A nanobody against an HD domain-containing protein

The nanobody covers a mostly helical surface on an HD domain-containing protein from Verrucomicrobiae. One helical stretch presents a hydrophobic patch of leucine and alanine, a second presents arginine, histidine and tryptophan, and the loop that follows it adds an aspartate and some exposed backbone. All structures and binding outcomes here are computed predictions, and none comes from an assay.

Target sequence: MTPTRLTPDEVVAEVQDLFSRHGGKNYGEDVTQLEHAVQVGLLAEAGGEPDEVVVAAFLHDIGHICDSDAEMIGTYGRHCHDSNGGEWARSRGFPETVARLIENHVAAKRYLTATDPAYSQRLSAASKETLLHQGGPMDAGEIAEFERDELHPLHIRLRHWDEAGKDDGADLTDLSRFLERIRTLLARA

Starting nanobody: QVKLEESGGGLVQAGGSLRLSCAASGSISNIFTMGWFRQAPGKEREFVADIFLTGDFPYYADSVKGRFTIYRDNYKNTVYLQMNSLKPEDTAVYYCNALMRRRVKIYWGQGTQVTVSS

Predicted complex (target, then binder):
């Protein structure tokens, strides 16, 4: 009855292929998509998070590089990459926590720009520009709803990793540890 | 090079409290988070709590939520872990860490023993 999904090995191969083909793009940042994904994944590991959170951190921008016809925001990547990444994760059999963390990482930017002035000072130029196209800082109603999400602390934590994971001198491109975590996570699903 | 010095560990009865402190010195300008991990005998090191130094956002492992509080004193580059309602399963060596933004580098303290007797 369940539709045929890609196997864990097929998803790992897809992720490796996507980063091989698109991982060198930077979308207005000083780091490539591959460098950024690896750094954010490593920050989540350093934070002591389980596989679901580490995998979500590594894949949070997958919506920029998965096959999609979403329009570009100039040179800054694709519109709705957060929701497209969440849909991609669900269609590949990732746990709902992974999909929710991916799809809310832009909402977390909107939240922090509304609630934390120091955060706004630290946004990259690319993140500031894309905020304009993503709805800007949250209003009071949106803040209240975002704060009621039981994953709220993780959405905030992931967003901080996202901003920190832009170190252009790090030369961190080895994704193999995250591919193994993906394989393990999906084998349990 | 970052140096971390923990203090405040010791022996306490179940239900009691302790406050750990961790003072950072050296090249501290790029510290992203400071926090605590712990390691019980025969177990792997596990996350306890950390705090972002730029936004004062604390985060906790589920096993300690509501009992432990992490906070900082920016003037002294010191992070505190207030541990209340301690249980025997909280017995471990507690390690302070500092996570650097640059190259995702982690510095560790030497650890401080916390022992909770039943």
């Amino acid at each position: 009855m369940t539709p045929t999904r890609l196997t864990p090995d097929e998803v790992v191969a897809e992720v490796q292929d996507l980063f091989s083909r698109h991982g060198g793009k930077n979308y207005g940042e000083d780091v490539t998509q591959l460098e950024h994904a690896v750094q954010v994944g490593l920050l989540a590991e350093a934070g002591g998070e389980p596989d679901e959170v580490v995998v979500a951190a590594f894949l949070h921008d997958i919506g920029h590089i998965c096959d999609s016809d979403a329009e570009m925001i100039g040179t800054y990547g694709r519109h709705c990459h957060d929701s497209n990444g969440g849909e991609w994760a669900r269609s590949r059999g990732f746990p709902e926590t992974v999909a929710r963390l991916i799809e809310n990482h832009v909402a977390a930017k909107r939240y922090l720009t509304a609630t934390d002035p120091a955060y706004s000072q630290r946004l990259s130029a690319a993140s500031k520009e894309t905020l304009l196209h993503q709805g800007g800082p949250m209003d009071a109603g949106e803040i209240a709803e975002f704060e009621r999400d039981e994953l709220h602390p993780l959405h905030i934590r992931l967003r901080h990793w996202d901003e920190a994971g832009k170190d252009d001198g790090a030369d961190l491109t080895d994704l193999s540890r995250f591919l193994e975590r993906i394989r393990t996570l999906l084998a349990r699903a | 090079q970052v140096k971390l010095e923990e203090s405040g560990g010791g022996l306490v009865q179940a239900g009691g409290s302790l406050r750990l402190s961790c003072a950072a010195s050296g090249s501290i300008s790029n510290i992203f988070t400071m926090g605590w991990f712990r390691q019980a005998p025969g177990k792997e090191r596990e996350f306890v709590a950390d705090i972002f130094l730029t936004g004062d956002f604390p985060y906790y492992a589920d096993s300690v939520k509501g009992r432990f509080t992490i906070y900082r004193d920016n003037y002294k580059n010191t992070v505190y872990l207030q541990m209340n309602s301690l249980k025997p399963e909280d017995t471990a060596v507690y390690y302070c860490n500092a996570l650097m933004r640059r190259r995702v580098k982690i510095y560790w303290g030497q650890g401080t023993q916390v022992t909770v007797s039943s």

Numbering runs sequentially along each chain, without an antibody scheme. Target residues are always identified as such, and all others belong to the nanobody.

In the starting model, CDR2 lies along the helical stretch bearing target R157 and H160, while CDR3 covers target L42, L43 and A46 and reaches the loop at target D167. F32 of CDR1 touches both helical stretches, and the framework joins in, with F37 against target G48 and F47 against target R157. Each trial mutates the current lead, meaning the best design so far, and is compared with it.

Trial 1. The mutations are F32L in CDR1 and V104I in CDR3. F32 rests against target L43, H160, W161 and A164, and V104 against target L42 and L43. Against the target, the pair makes for a far better predicted binder, and this variant becomes the current lead. L32 keeps only target A164, I104 extends its reach to target Q39 and L172, and F52 picks up target W161. The extra methyl group at 104 may fill the hydrophobic patch more fully, and the smaller residue at 32 may let F52 settle in, but the two effects cannot be separated.

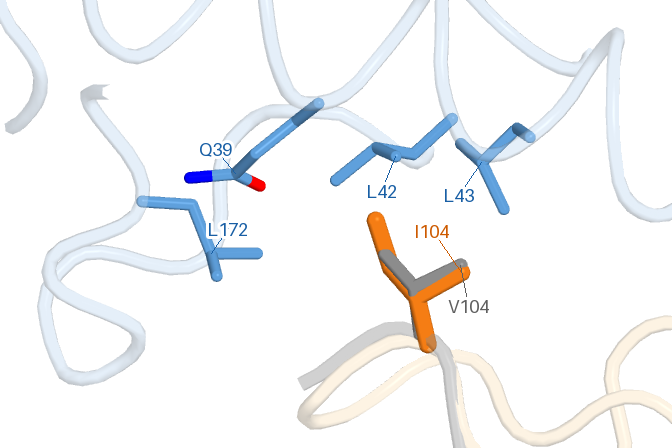
V104I is shown beside target Q39, L42, L43 and L172, with the old side chain in gray, the new one in orange and target residues in blue. Throughout, dashed lines are the polar contacts of just the one model drawn; a bond that most other predictions lack is treated as absent in the text.

Trial 2. I106N puts a polar amide in place of a CDR3 isoleucine that leans on target A46. The variant's predicted affinity is roughly maintained, and the current lead stays. N106 only grazes that alanine, so the hydrophobic contact here probably contributes little.

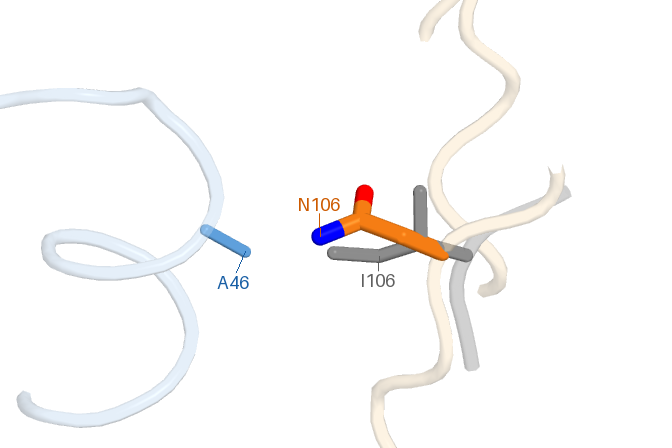
I106N is shown with target A46.

Trial 3. R101K exchanges one positive side chain for another in CDR3, where R101 now just brushes target A164 and D167. As a result, computed affinity is neither appreciably gained nor lost, and the mutation is not kept. K101 makes the same glancing contacts, which suggests that nothing here depends on arginine's guanidinium group.

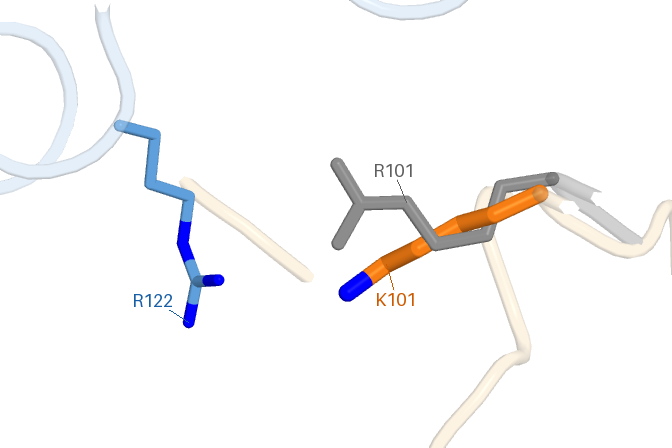
R101K is shown with target R122.

Trial 4. M34I changes a CDR1 methionine that has no persistent contact with the target. With this mutation, predicted binding is essentially unaffected, and the current lead keeps M34. The isoleucine does not engage the target either, and one hydrophobic residue presumably stands in for the other within the nanobody.

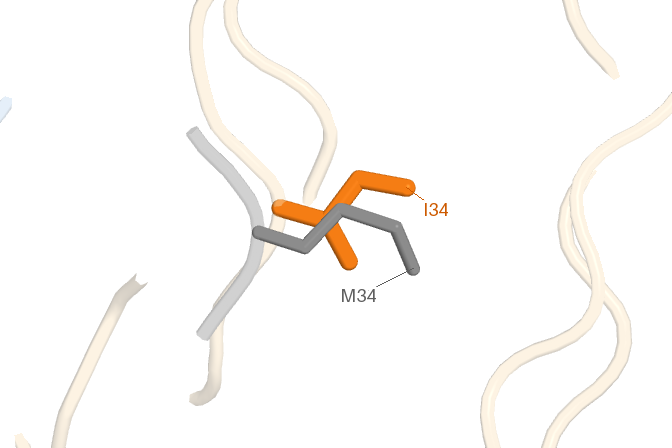
M34I is shown with no target residue near enough to draw.

Trial 5. D50N removes the charge from a CDR2 aspartate that forms a salt bridge with target R157. The sequence containing D50N is predicted to bind far more loosely and is set aside. The variant cannot be placed reliably on the target, so its contacts are unknown. Because asparagine is nearly the same size and shape as aspartate, the missing negative charge is the likely cause.

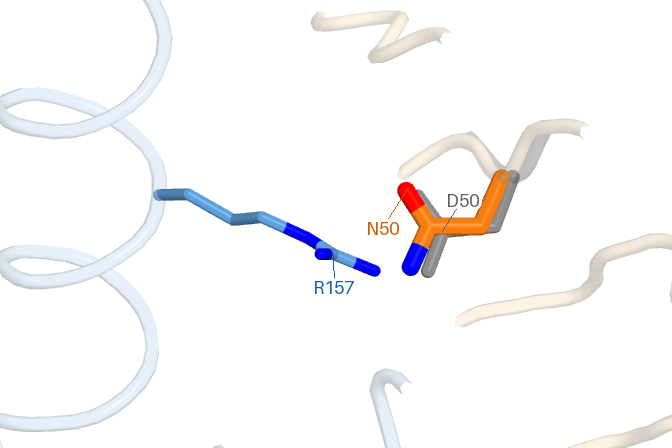
D50N is shown near target R157, with the variant laid onto the earlier design's pose.

Trial 6. T54S in CDR2 comes together with R103T in CDR3. T54 lies against target R122, while R103 hydrogen-bonds through its backbone to target D167 and also bonds to the backbone of target G169. These mutations make for a worse binder in the prediction, and neither is kept. S54 forms a backbone hydrogen bond to target R122, but T103 merely skims target L172. R102 also loses its salt bridge to target D167, and F52 its contact with target W161. A looser hold on the target loop could be responsible, though the cost cannot be assigned to either mutation alone.

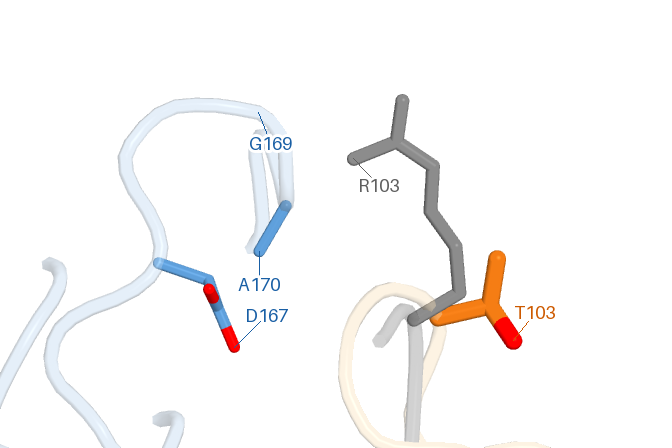
R103T is shown with target D167, G169 and A170.

Trial 7. L99H replaces a CDR3 leucine that sits on target L43 and A46. The variant's predicted affinity decreases sharply, so L99 stays. H99 retains target L43 but loses the alanine. Elsewhere, F57 gains target L112, and R101 comes close to the like charge of target R122. A flat, polar imidazole is probably a poor match for this aliphatic surface, and the charge repulsion may add to the penalty.

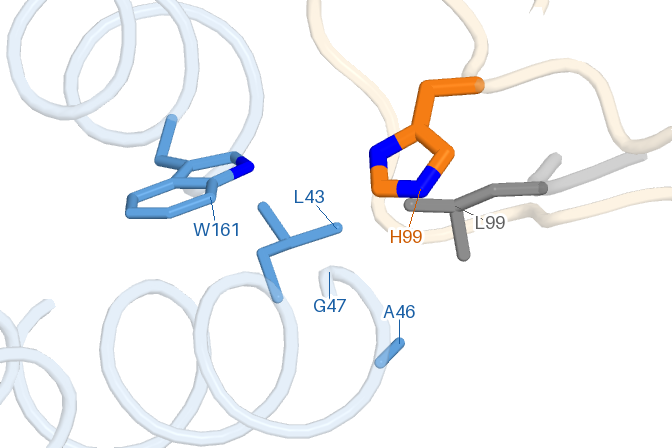
L99H is shown with target L43, A46, G47 and W161.

Trial 8. The mutations are F52S in CDR2 and I104L in CDR3. The F52 ring lies against target R157, H160 and W161, and I104 against target Q39, L42, L43 and L172. As a result of the pair, a great deal of predicted affinity is lost, and the current lead stands. L104 keeps the same neighbors, whereas S52 has no stable contact. F57 also comes off target I156, Y59 comes off target L154, and R103 loses its backbone bond to target D167. Removal of the ring is the more plausible cause, although this trial does not isolate it.

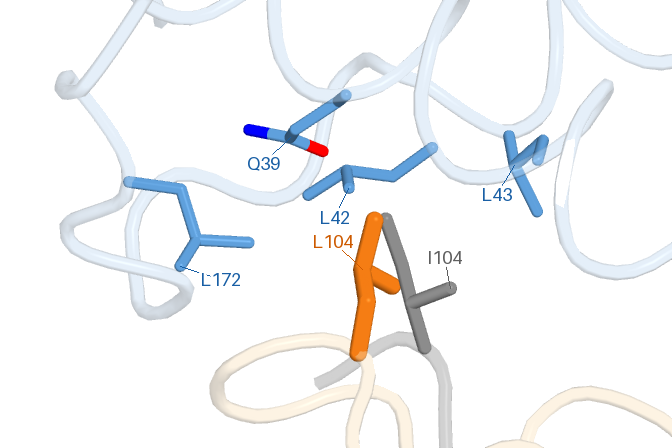
I104L is shown with target Q39, L42, L43 and L172.

Trial 9. I104M puts a flexible, unbranched side chain where isoleucine meets target Q39, L42, L43 and L172. Here modelled binding is about unaffected, and I104 is retained. M104 touches the same residues, although Y59 loses target L154 and R103 loses its hydrogen bonds to target D167 and G169. The patch seems to accept more than one hydrophobic shape, and those other contacts may be dispensable in this setting.

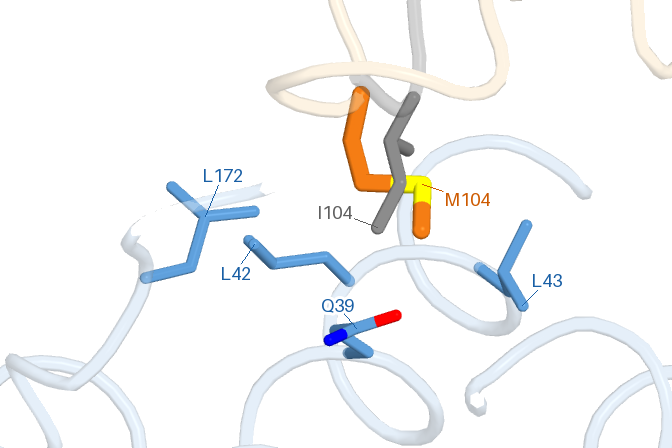
I104M is shown with target Q39, L42, L43 and L172.

Trial 10. Y59V in CDR2 is paired with R102I in CDR3. Y59 spans target P153, L154 and R157, and R102 forms a salt bridge with target D167. The sequence containing both is expected to bind much more loosely and is dropped. V59 reaches only target R157, and I102 hardly meets the aspartate. Valine cannot cover the area of a tyrosine ring, and isoleucine cannot pair with a charge, so either loss or both could account for the result.

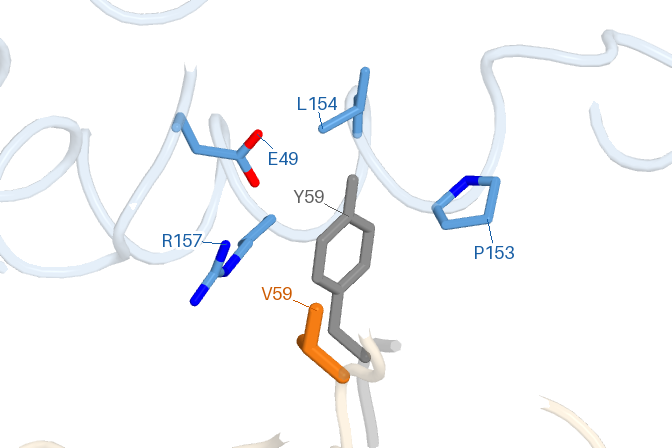
Y59V is shown with target E49, P153, L154 and R157.

Trial 11. L99Y and R102K both fall in CDR3, where L99 contacts target L43 and A46 and R102 pairs with target D167. Together they make for a far worse predicted binder, and the current lead is unchanged. No dependable binding geometry emerges, so there are no new contacts to interpret. Tyrosine may be too bulky for the leucine's place, which would fit the result with histidine, but lysine could also pair less well than arginine despite keeping the charge.

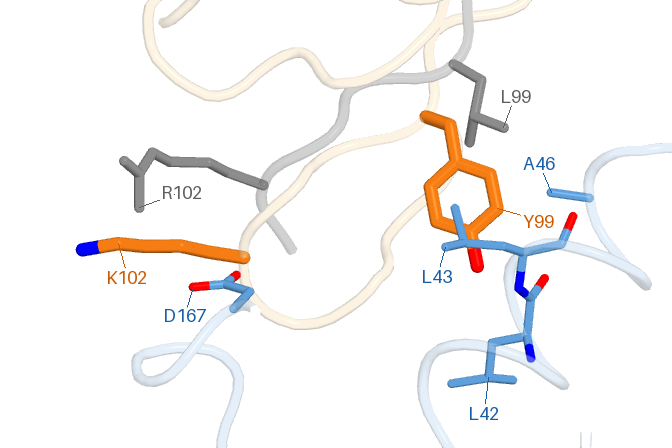
L99Y and R102K are shown with target L42, L43, A46 and D167.

Trial 12. F52V and G55K both alter CDR2. F52 contacts target R157, H160 and W161, while G55 lightly touches target D116. The double variant's computed affinity decreases, and it is not carried forward. The nanobody shifts, bringing V52 onto target A164 and leaving K55 in faint contact with target E163, A164, K166 and D167. L32 moves from target A164 to target D167, which also gains a hydrogen bond with T54, and F37 picks up target G47. Meanwhile, D50 loses its salt bridge to target R157, and F57 leaves target I156. The new contacts apparently fail to repay those lost, but which mutation drives the shift is unresolved.

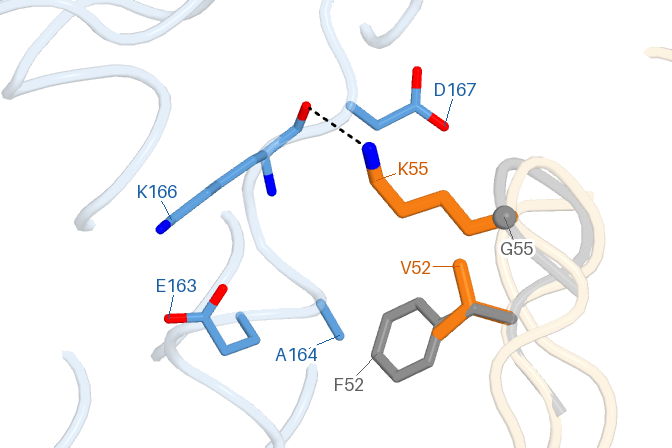
F52V and G55K are shown with target E163, A164, K166 and D167, with the old binder laid onto the new pose.

Trial 13. R103S shortens the CDR3 arginine that hydrogen-bonds to target D167 and G169. As a result, predicted affinity is lost, and R103 stays. S103 preserves the backbone bond to target D167, which needs no particular side chain, but not the bond to target G169. Serine's shorter reach may explain the decline, though only in part, since the same bond disappears in trial 9 at no clear cost.

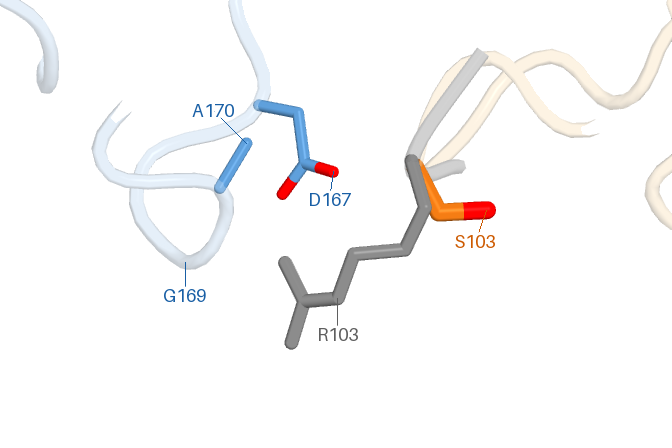
R103S is shown with target D167, G169 and A170.

Trial 14. G55D adds an acidic side chain to CDR2, where glycine makes only slight contact with target D116. With this mutation, predicted binding improves, and the variant becomes the current lead. D55 forms a salt bridge with target R122 and both hydrogen-bonds to and rests against target H160. It also sits near the negative charge of target D116, but the new interactions appear to outweigh that repulsion.

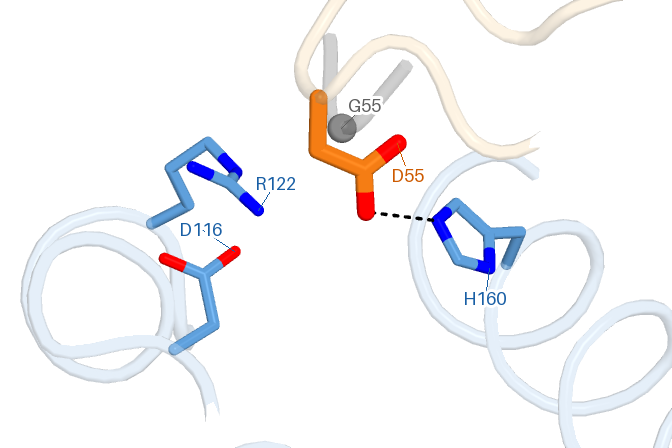
G55D is shown with target D116, R122 and H160.

Trial 15. F52G removes the whole CDR2 side chain that lies against target R157, H160 and W161. The sequence containing F52G is computed to bind far more loosely, so F52 is kept. The variant has no trustworthy placement on the target. Glycine may loosen the loop as well as leave a gap, but this single mutation, taken with the variants carrying serine and valine, points to the ring as a central part of the interface.

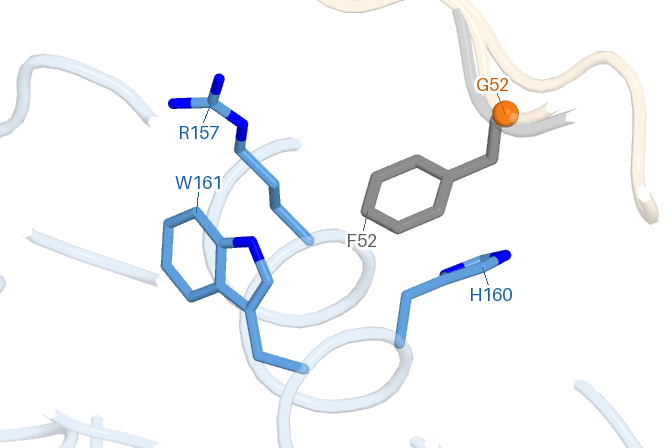
F52G is shown with target R157, H160 and W161, with the variant laid onto the earlier design's pose.

Trial 16. R103T is now made alone, in a lead where R103 has its backbone bond to target D167 but no longer bonds to target G169. Against the target, it makes for an essentially unchanged predicted binder and is not adopted. T103 has no lasting contact, while D55 loses its salt bridge to target R122 and comes against target D116. These contacts do not readily explain the neutral result. The arginine may have less to lose here than in trials 6 and 13, where the lead still has the bond to target G169.

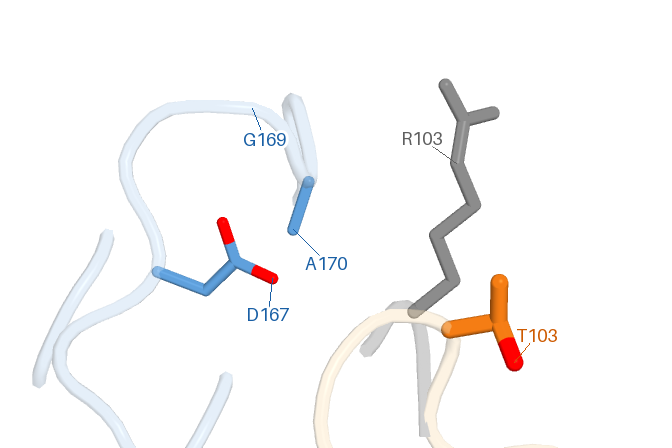
R103T is shown with target D167, G169 and A170.

The best design overall is the lead from trial 14, which carries F32L, G55D and V104I. It is predicted to bind far better than the starting nanobody, and its interface is modelled with confidence.

Final nanobody: QVKLEESGGGLVQAGGSLRLSCAASGSISNILTMGWFRQAPGKEREFVADIFLTDDFPYYADSVKGRFTIYRDNYKNTVYLQMNSLKPEDTAVYYCNALMRRRIKIYWGQGTQVTVSS

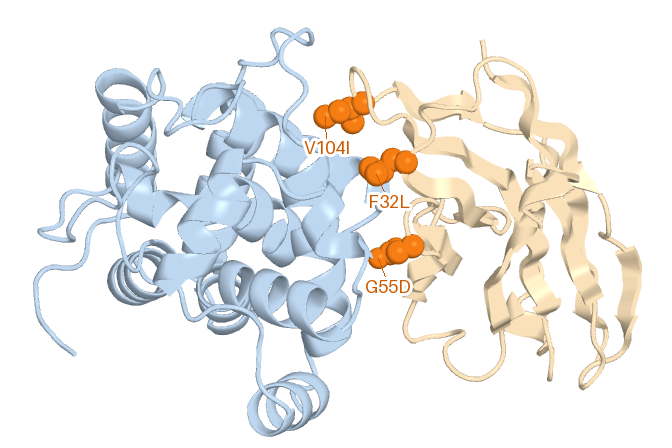
The whole final complex is shown with the target in pale blue, the nanobody in pale orange and the side chains that differ from the start as orange spheres.

On the target's basic and aromatic surface, the predictions favor acidic residues set among aromatic rings. Position 50 needs a negative charge facing target R157, and an aspartate at 55 adds interactions with target R122 and H160. Phenylalanine at 52 covers target R157, H160 and W161. F57 and Y59 extend that cover, although the first is never mutated and the second changes only alongside R102.

On the hydrophobic patch, the predictions favor aliphatic side chains: leucine at 99 against target L43 and A46, and isoleucine or methionine at 104, in company with leucine at 32. At the target loop, they support keeping R102 opposite target D167, on the evidence of paired mutations only, while the value of R103 seems to depend on the rest of the design. Positions 34, 101 and 106 tolerate the substitutions tried. The changes to avoid, by these predictions, are neutralizing D50, shrinking F52 and putting a polar or bulky ring at 99.